Client: The target is a bacterial RelE/StbE family mRNA interferase toxin: MAAYRVVLTPAAERQLAKMPHQAREMVAAVLVALGTNPRPTGCIKLSGTEDLWRIRVRQYRVIYQILDAELIVTIVKVGDRKDVYR

The starting binder is a nanobody: QVQLQESGGGLVQPGGSLRLSCSASGSLSGILVMGWYRQALGKQRELVANIFSSGSLSYIDSVKGRFTISRDNAKNMVYLQMNSLKPEDTAVYFCNALKLSGSTPGAVTVYWGQGTQVTVSS

A model of the two together, with the target as the first chain:
């Protein structure tokens, strides 16, 4: 089992769809890569009891959950760094 | 649901060429990017090349000038032309696609094929 399944919440899908075209492509490529390595260089674990993580894509942030037992990565939020935490 | 099937792998001598094909079937609307990754023995799967729905392309540095990704939308095929092959290109090559689900929460977003072996050795 080499890869995680990657899924997006409805909120993350809407956020991705609103991005400028080039940013959307860059973020999309990162989402594919998370399926092969959910903890790449530059990711940080967010505080709390859930496996929530963040990675940067230029000015944007991807907030995601890793469920290692299920081999699932869920993209929870995607947005500009000043907006994504709320 | 998307199904991806790779073909075109094989054994080739250094300096040789291969053309990998990826056939996509199923519900193909909403694909934002397709691409090729590779996994050498004992290593993590790594990006090789992407082709985006806009037509934009990207490659990792080690394959630039040697590999070309392309798409035939009428046939739902993505190709990887590999020229000037080197022993370090030896790996299982995987086709992938990222597709947005639209209105289906929790649906799988990234799909993978089963892989095709490429071996570069004399």
């Amino acid at each position: 089992m080499a890869a995680y399944r990657v899924v997006l919440t409805p909120a993350a899908e809407r956020q991705l769809a609103k991005m400028p075209h080039q940013a959307r492509e860059m973020v999309a490529a990162v989402l594919v890569a998370l399926g092969t390595n959910p903890r790449p260089t530059g990711c940080i674990k967010l505080s709390g009891t859930e496996d929530l993580w963040r990675i940067r894509v230029r000015q944007y942030r991807v907030i995601y959950q890793i469920l290692d037992a299920e081999l699932i990565v869920t993209i929870v939020k995607v947005g500009d760094r000043k907006d994504v935490y709320r | 649901q998307v199904q991806l099937q790779e073909s075109g792998g094989g054994l080739v001598q250094p300096g040789g060429s291969l053309r990998l094909s990826c056939s996509a079937s199923g519900s193909l609307s909403g694909i934002l990017v397709m691409g090729w990754y590779r996994q050498a023995l004992g290593k993590q799967r790594e990006l090789v090349a992407n082709i985006f729905s806009s037509g934009s392309l990207s490659y990792i540095d080690s394959v630039k000038g040697r590999f070309t990704i392309s798409r035939d939308n009428a046939k739902n095929m993505v190709y990887l032309q590999m020229n000037s092959l080197k022993p370090e290109d030896t790996a299982v090559y995987f086709c992938n696609a990222l597709k947005l689900s639209g209105s289906t929460p929790g649906a799988v977003t990234v799909y993978w094929g089963q892989g095709t072996q490429v071996t570069v050795s004399s």

What does the site look like?

Consultant: Every structure and binding outcome here is a computed prediction, not a measurement. Numbering is sequential along each chain, with no antibody scheme.

The target offers a strand, R5 to L8, beside helices bearing the nonpolar L16, A28, A29, L31 and V32 and the acidic E13 and E25. The binder's CDR3 runs along the strand and reaches across the helices to E13. CDR1 touches target L16, CDR2 meets E25, and the framework covers V32 and T36.

Client: Call the best design so far the parent. Is binding lost with the binder swap T109L?

Consultant: Yes, predicted binding declines sharply. In CDR3, T109 pairs backbone to backbone with target V6, hydrogen-bonds through its hydroxyl to the backbone of V6 and L8, and rests against L8. The mutant has no reliable placement on the target. Leucine may be too large for a position so close to the strand.

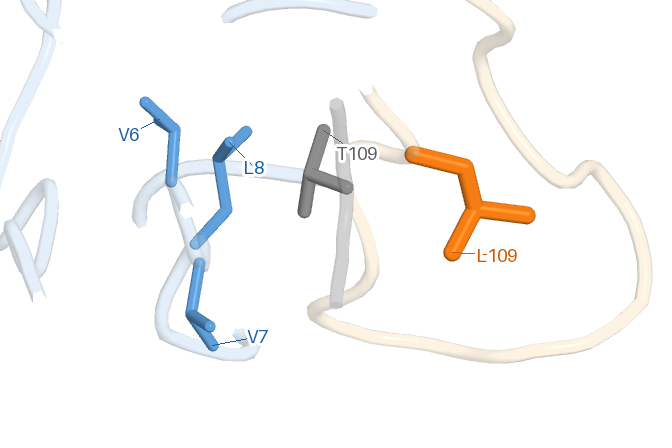
Binder swap T109L beside V6, V7 and L8, with the old side chain gray, the new one orange and the target's residues blue. Only one of the repeated predictions is pictured each time, with dashes for its possible hydrogen bonds; a bond that most other predictions lack is treated as absent in the text.

Client: Does the A107I mutant bind more tightly or more loosely than the parent?

Consultant: Far more loosely, by prediction. A107 in CDR3 only grazes target V7, yet with isoleucine no convincing complex emerges. That faint contact doesn't explain so large a loss.

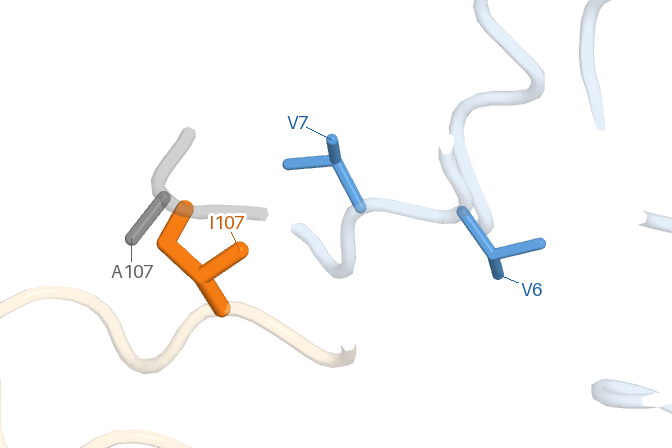
Binder swap A107I near target V6 and V7.

Client: How does binding shift, if at all, with T109A?

Consultant: It shifts upward in the prediction, and this mutant becomes the parent. Alanine gives up the hydroxyl's hydrogen bonds but keeps the backbone pairing with target V6, while binder L100 gains contact with target L16. The hydroxyl therefore looks dispensable. Given the leucine result, a small side chain probably lets the loop sit more comfortably against the strand.

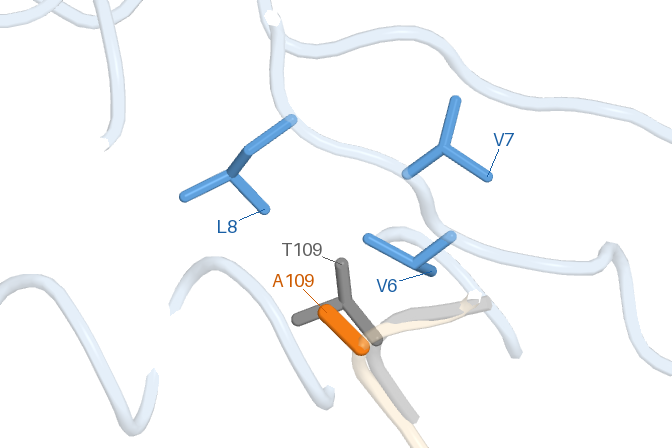
Binder swap T109A beside target V6, V7 and L8.

Client: Where does L100N land relative to the parent?

Consultant: Far below it in predicted binding. L100 in CDR3 lies against target E13 and L16, and the mutant finds no dependable binding position. Asparagine is shorter and polar, so it likely makes a poor cover for the carbon-rich parts of those side chains.

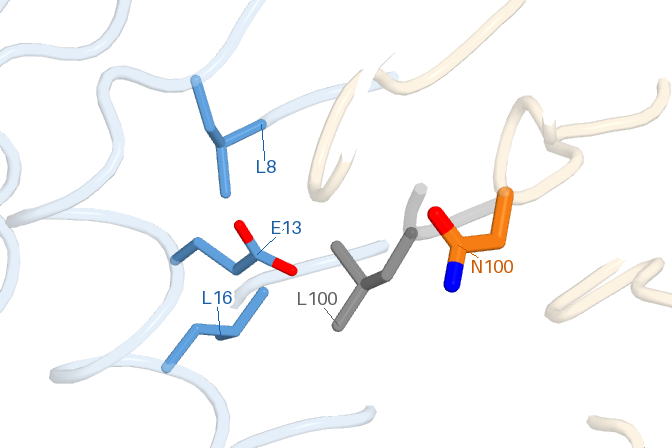
Binder swap L100N with target L8, E13 and L16.

Client: With T109A in place, would A107I hurt how the binder sticks?

Consultant: No, it's predicted to have no real effect, and the parent stays. A107 brushes target V6, V7 and L8, and isoleucine brushes V7 and L8. The same swap is very costly alongside T109, so its effect depends on that neighbor. Perhaps A109 leaves the loop more room to adjust.

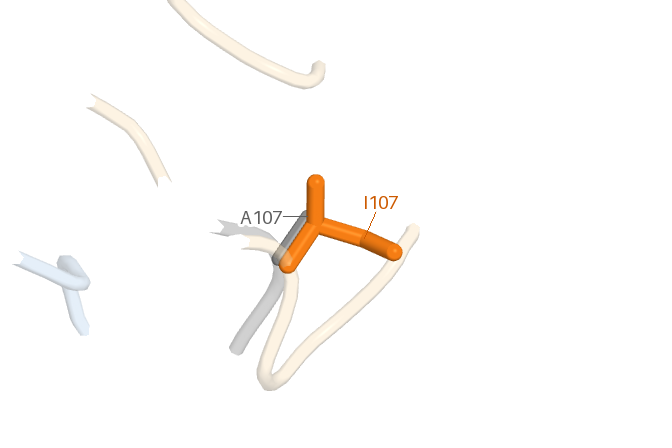
Binder swap A107I, with no target residue close enough to be drawn.

Client: Is binding lost with F52Y?

Consultant: Yes, modelled binding falls steeply. F52 in CDR2 sits against target E25 and A29, and the tyrosine mutant cannot be placed with confidence. The only addition is a hydroxyl, which suggests that the ring's tip lacks either space or a partner for a polar group.

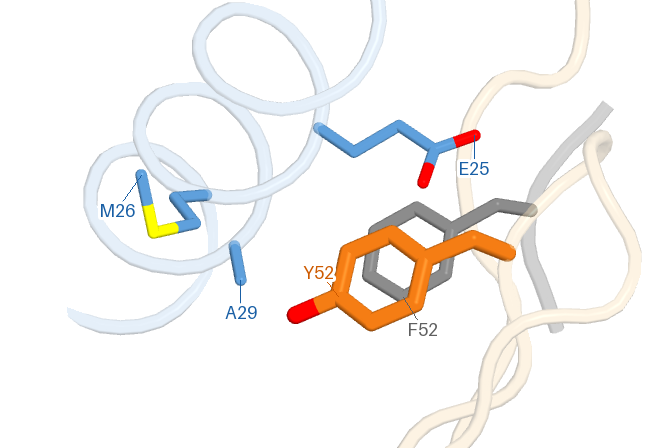
Binder swap F52Y with target E25, M26 and A29.

Client: Is V110P a tighter or a looser binder than the parent?

Consultant: Much looser, as computed. V110 in CDR3 bridges target V6 on the strand and V32 on the helix. With proline, the bound arrangement is uncertain. Proline restricts the backbone and removes its amide hydrogen, which probably disrupts the stretch lying along the strand.

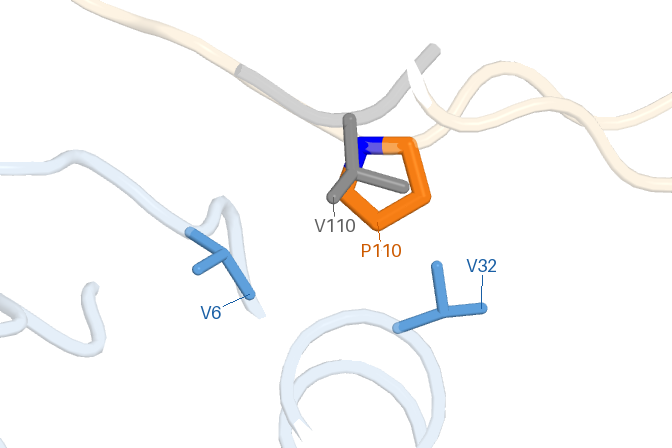
Binder swap V110P with target V6 and V32.

Client: Which way, if any, does binding move with L100Q?

Consultant: It is predicted to move far downward. Leucine's packing against target E13 and L16 gives way to a complex too uncertain to read. Glutamine is longer than asparagine and fares poorly too, so polarity seems a likelier problem than reach.

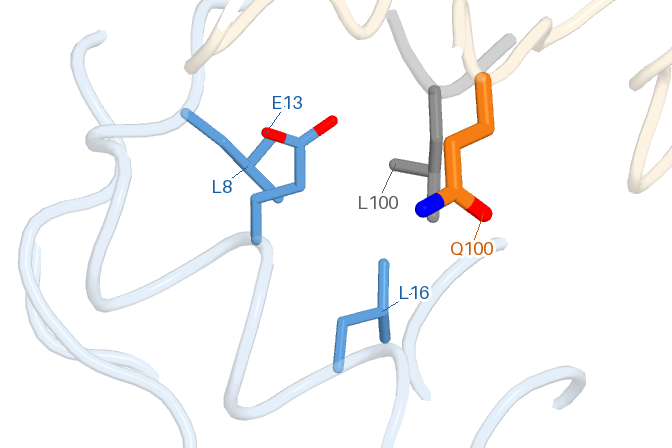
Binder swap L100Q with target L8, E13 and L16.

Client: Where does S54E stand against the parent?

Consultant: Far below it, by prediction. S54 in CDR2 touches target H21 and hydrogen-bonds to E25, while the mutant has no trustworthy fit. Glutamate replaces a small hydrogen-bond donor with a larger, negative group, which E25 would be expected to repel.

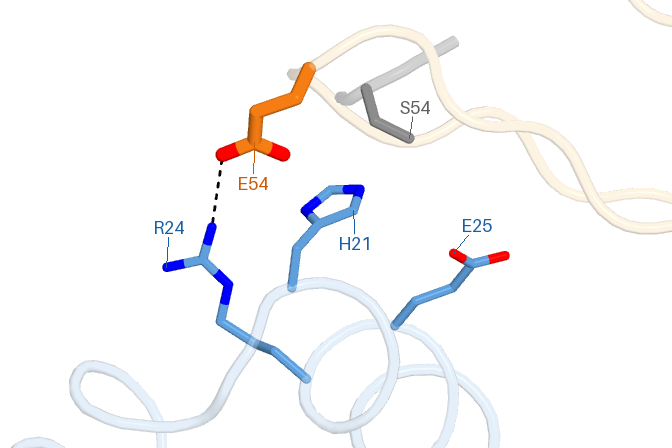
Binder swap S54E with target H21, R24 and E25.

Client: Would A107G hurt binding?

Consultant: No, it's predicted to help, and it joins T109A in the parent. Where alanine only skims the strand, glycine forms a backbone-to-backbone hydrogen bond with target L8. Glycine allows backbone angles that other residues disfavor, which may let the loop extend its pairing. Elsewhere, binder S53 and the backbone of S54 gain hydrogen bonds to target E25, and binder L100 trades target L16 for A17.

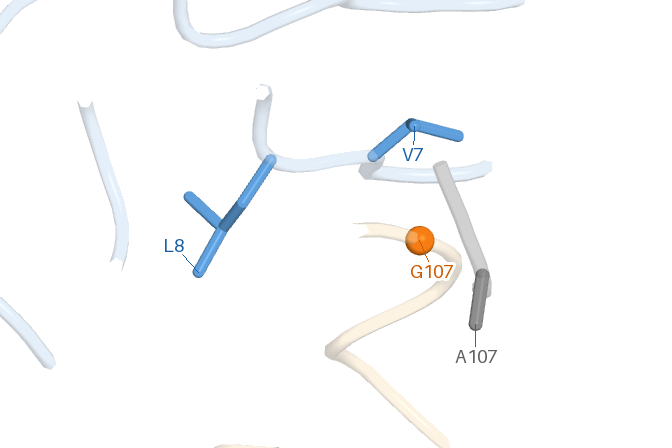
Binder swap A107G beside target V7 and L8.

Client: Is binding lost with L98Y?

Consultant: Yes, a large decline is predicted. L98 in CDR3 nestles among target A28, L31 and V32, and tyrosine yields no credible complex. This nonpolar patch probably cannot take a long, rigid ring ending in a hydroxyl.

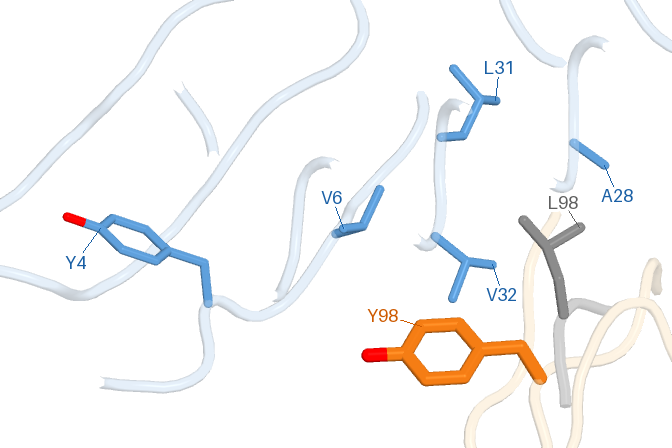
Binder swap L98Y with target Y4, V6, A28, L31 and V32.

Client: Does L100I bind more tightly or more loosely?

Consultant: Neither; it's expected to bind about as well, so the parent keeps leucine. Both side chains lie against target E13 and A17. An aliphatic residue of this size seems to serve wherever it branches.

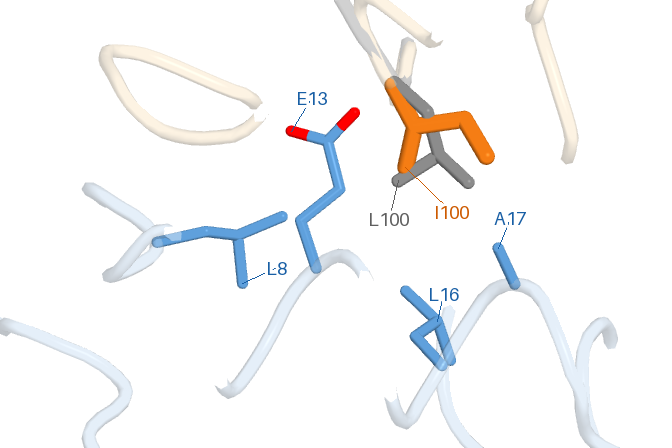
Binder swap L100I with target L8, E13, L16 and A17.

Client: How does binding shift, if at all, with S101G?

Consultant: It shifts downward in the prediction. S101 in CDR3 hydrogen-bonds to target E13 through both backbone and side chain, and glycine keeps only the backbone bond. Binder G102 also loses its bond to E13, binder P105 its contact with target P10, and binder S53 its bond to target E25. Binder L100 regains target L16, but extra flexibility may loosen the loop overall.

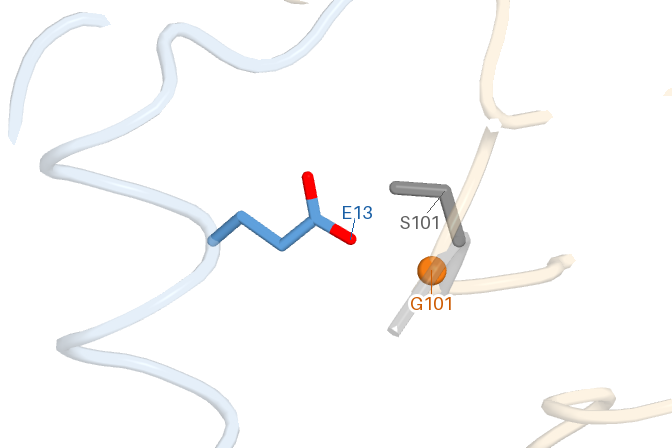
Binder swap S101G beside target E13.

Client: Where does S101N land relative to the parent?

Consultant: On par in predicted binding, so serine stays. Asparagine also keeps only the backbone bond to target E13, and binder S53 again loses target E25, while framework Q44 picks up target N37. Here, though, binder G102 and P105 hold their contacts. That suggests glycine's cost comes more from unsettling the loop than from losing serine's hydroxyl.

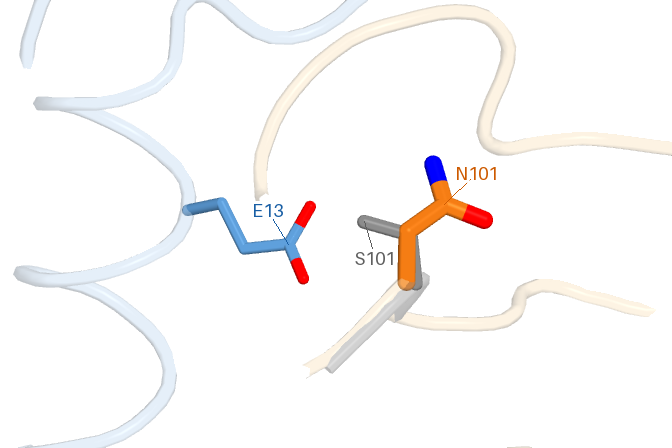
Binder swap S101N beside target E13.

Client: Would L32S hurt how the binder sticks?

Consultant: Yes, it's predicted to hurt badly. L32 in CDR1 fits against target L16, R24 and A28. Serine instead touches and hydrogen-bonds to E25, and the binder shifts position. Binder V33 moves from target A28 to E25, and binder Y37 from target V32 to A33. Binder R45 gains a backbone hydrogen bond to target T36, while binder S54 loses its backbone bond to E25. The new polar contacts apparently cannot replace leucine as a nonpolar anchor.

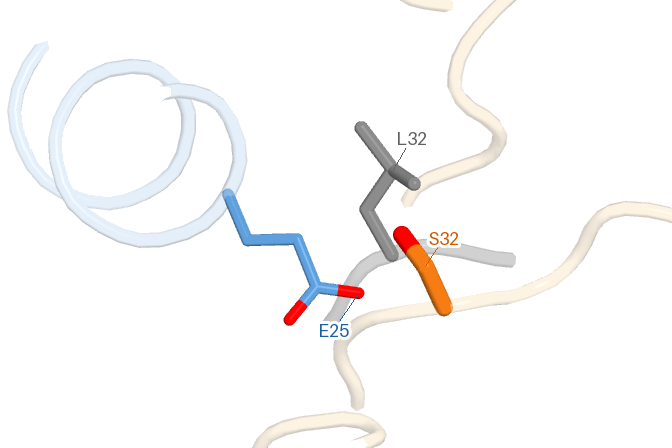
Binder swap L32S near target E25, with the old binder laid onto the new pose.

Client: Is binding lost with V110L?

Consultant: No, it's preserved in the prediction, and the parent keeps valine. Leucine still bridges target V6 and V32 and adds a backbone pairing with V6, while binder L100 regains target L16. However, binder Y37 and S53 lose their hydrogen bonds to target A33 and E25 respectively, and binder V108 leaves target R5. The gains and losses appear to cancel.

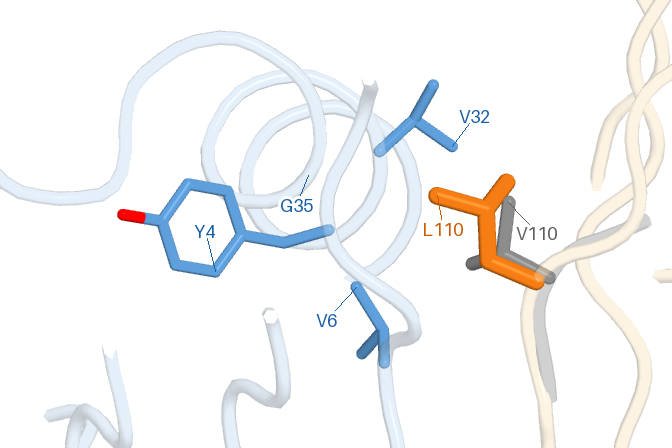
Binder swap V110L with target Y4, V6, V32 and G35.

Client: Does L100F bind more tightly or more loosely than the parent?

Consultant: Far more loosely, as modelled. Leucine rests on target E13 and A17, whereas phenylalanine leaves the binder without a well-defined position. Since isoleucine is tolerated and the amides are not, this spot seems to need a nonpolar side chain, but one less bulky than an aromatic ring.

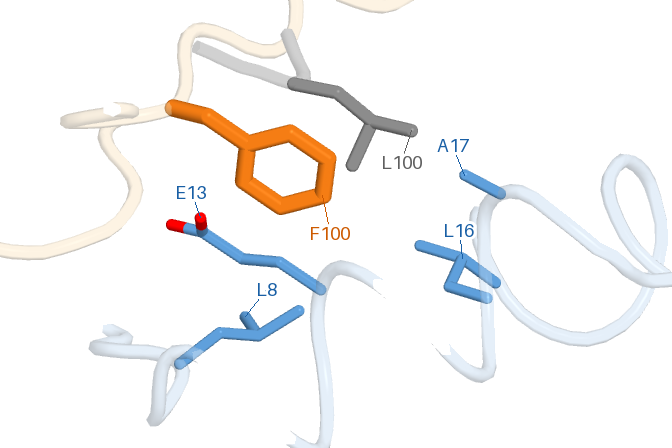
Binder swap L100F with target L8, E13, L16 and A17.

Client: Which design comes out best?

Consultant: T109A+A107G, which has a confidently modelled interface and is predicted to bind far better than the start. Its sequence is: QVQLQESGGGLVQPGGSLRLSCSASGSLSGILVMGWYRQALGKQRELVANIFSSGSLSYIDSVKGRFTISRDNAKNMVYLQMNSLKPEDTAVYFCNALKLSGSTPGGVAVYWGQGTQVTVSS

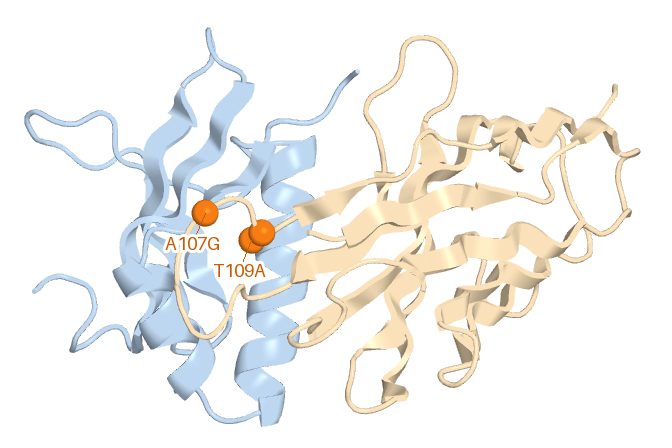
The whole final complex, with the target pale blue, the binder pale orange and the T109A+A107G positions as orange spheres.

Client: What does this target want from a binder?

Consultant: The predictions favor a CDR3 that pairs its backbone with target V6 and L8, helped by small residues: glycine at binder position 107 and alanine at 109.

They also favor medium aliphatic side chains against the helices: leucine at binder positions 32 and 98, leucine or isoleucine at 100, and valine or leucine at 110. Phenylalanine suits position 52. Framework Y37 and W112 cover target V32 and T36, though no mutant tests them.

At the acidic residues, they favor hydrogen-bond donors. Binder S53 and S54 meet target E25, and the CDR3 backbone meets target E13, with serine or asparagine at 101.

The binder changes they disfavor are leucine at 109, isoleucine at 107 alongside T109, polar residues at 32 or 100, aromatic rings at 98 or 100, tyrosine at 52, a negative charge at 54, glycine at 101 and proline at 110.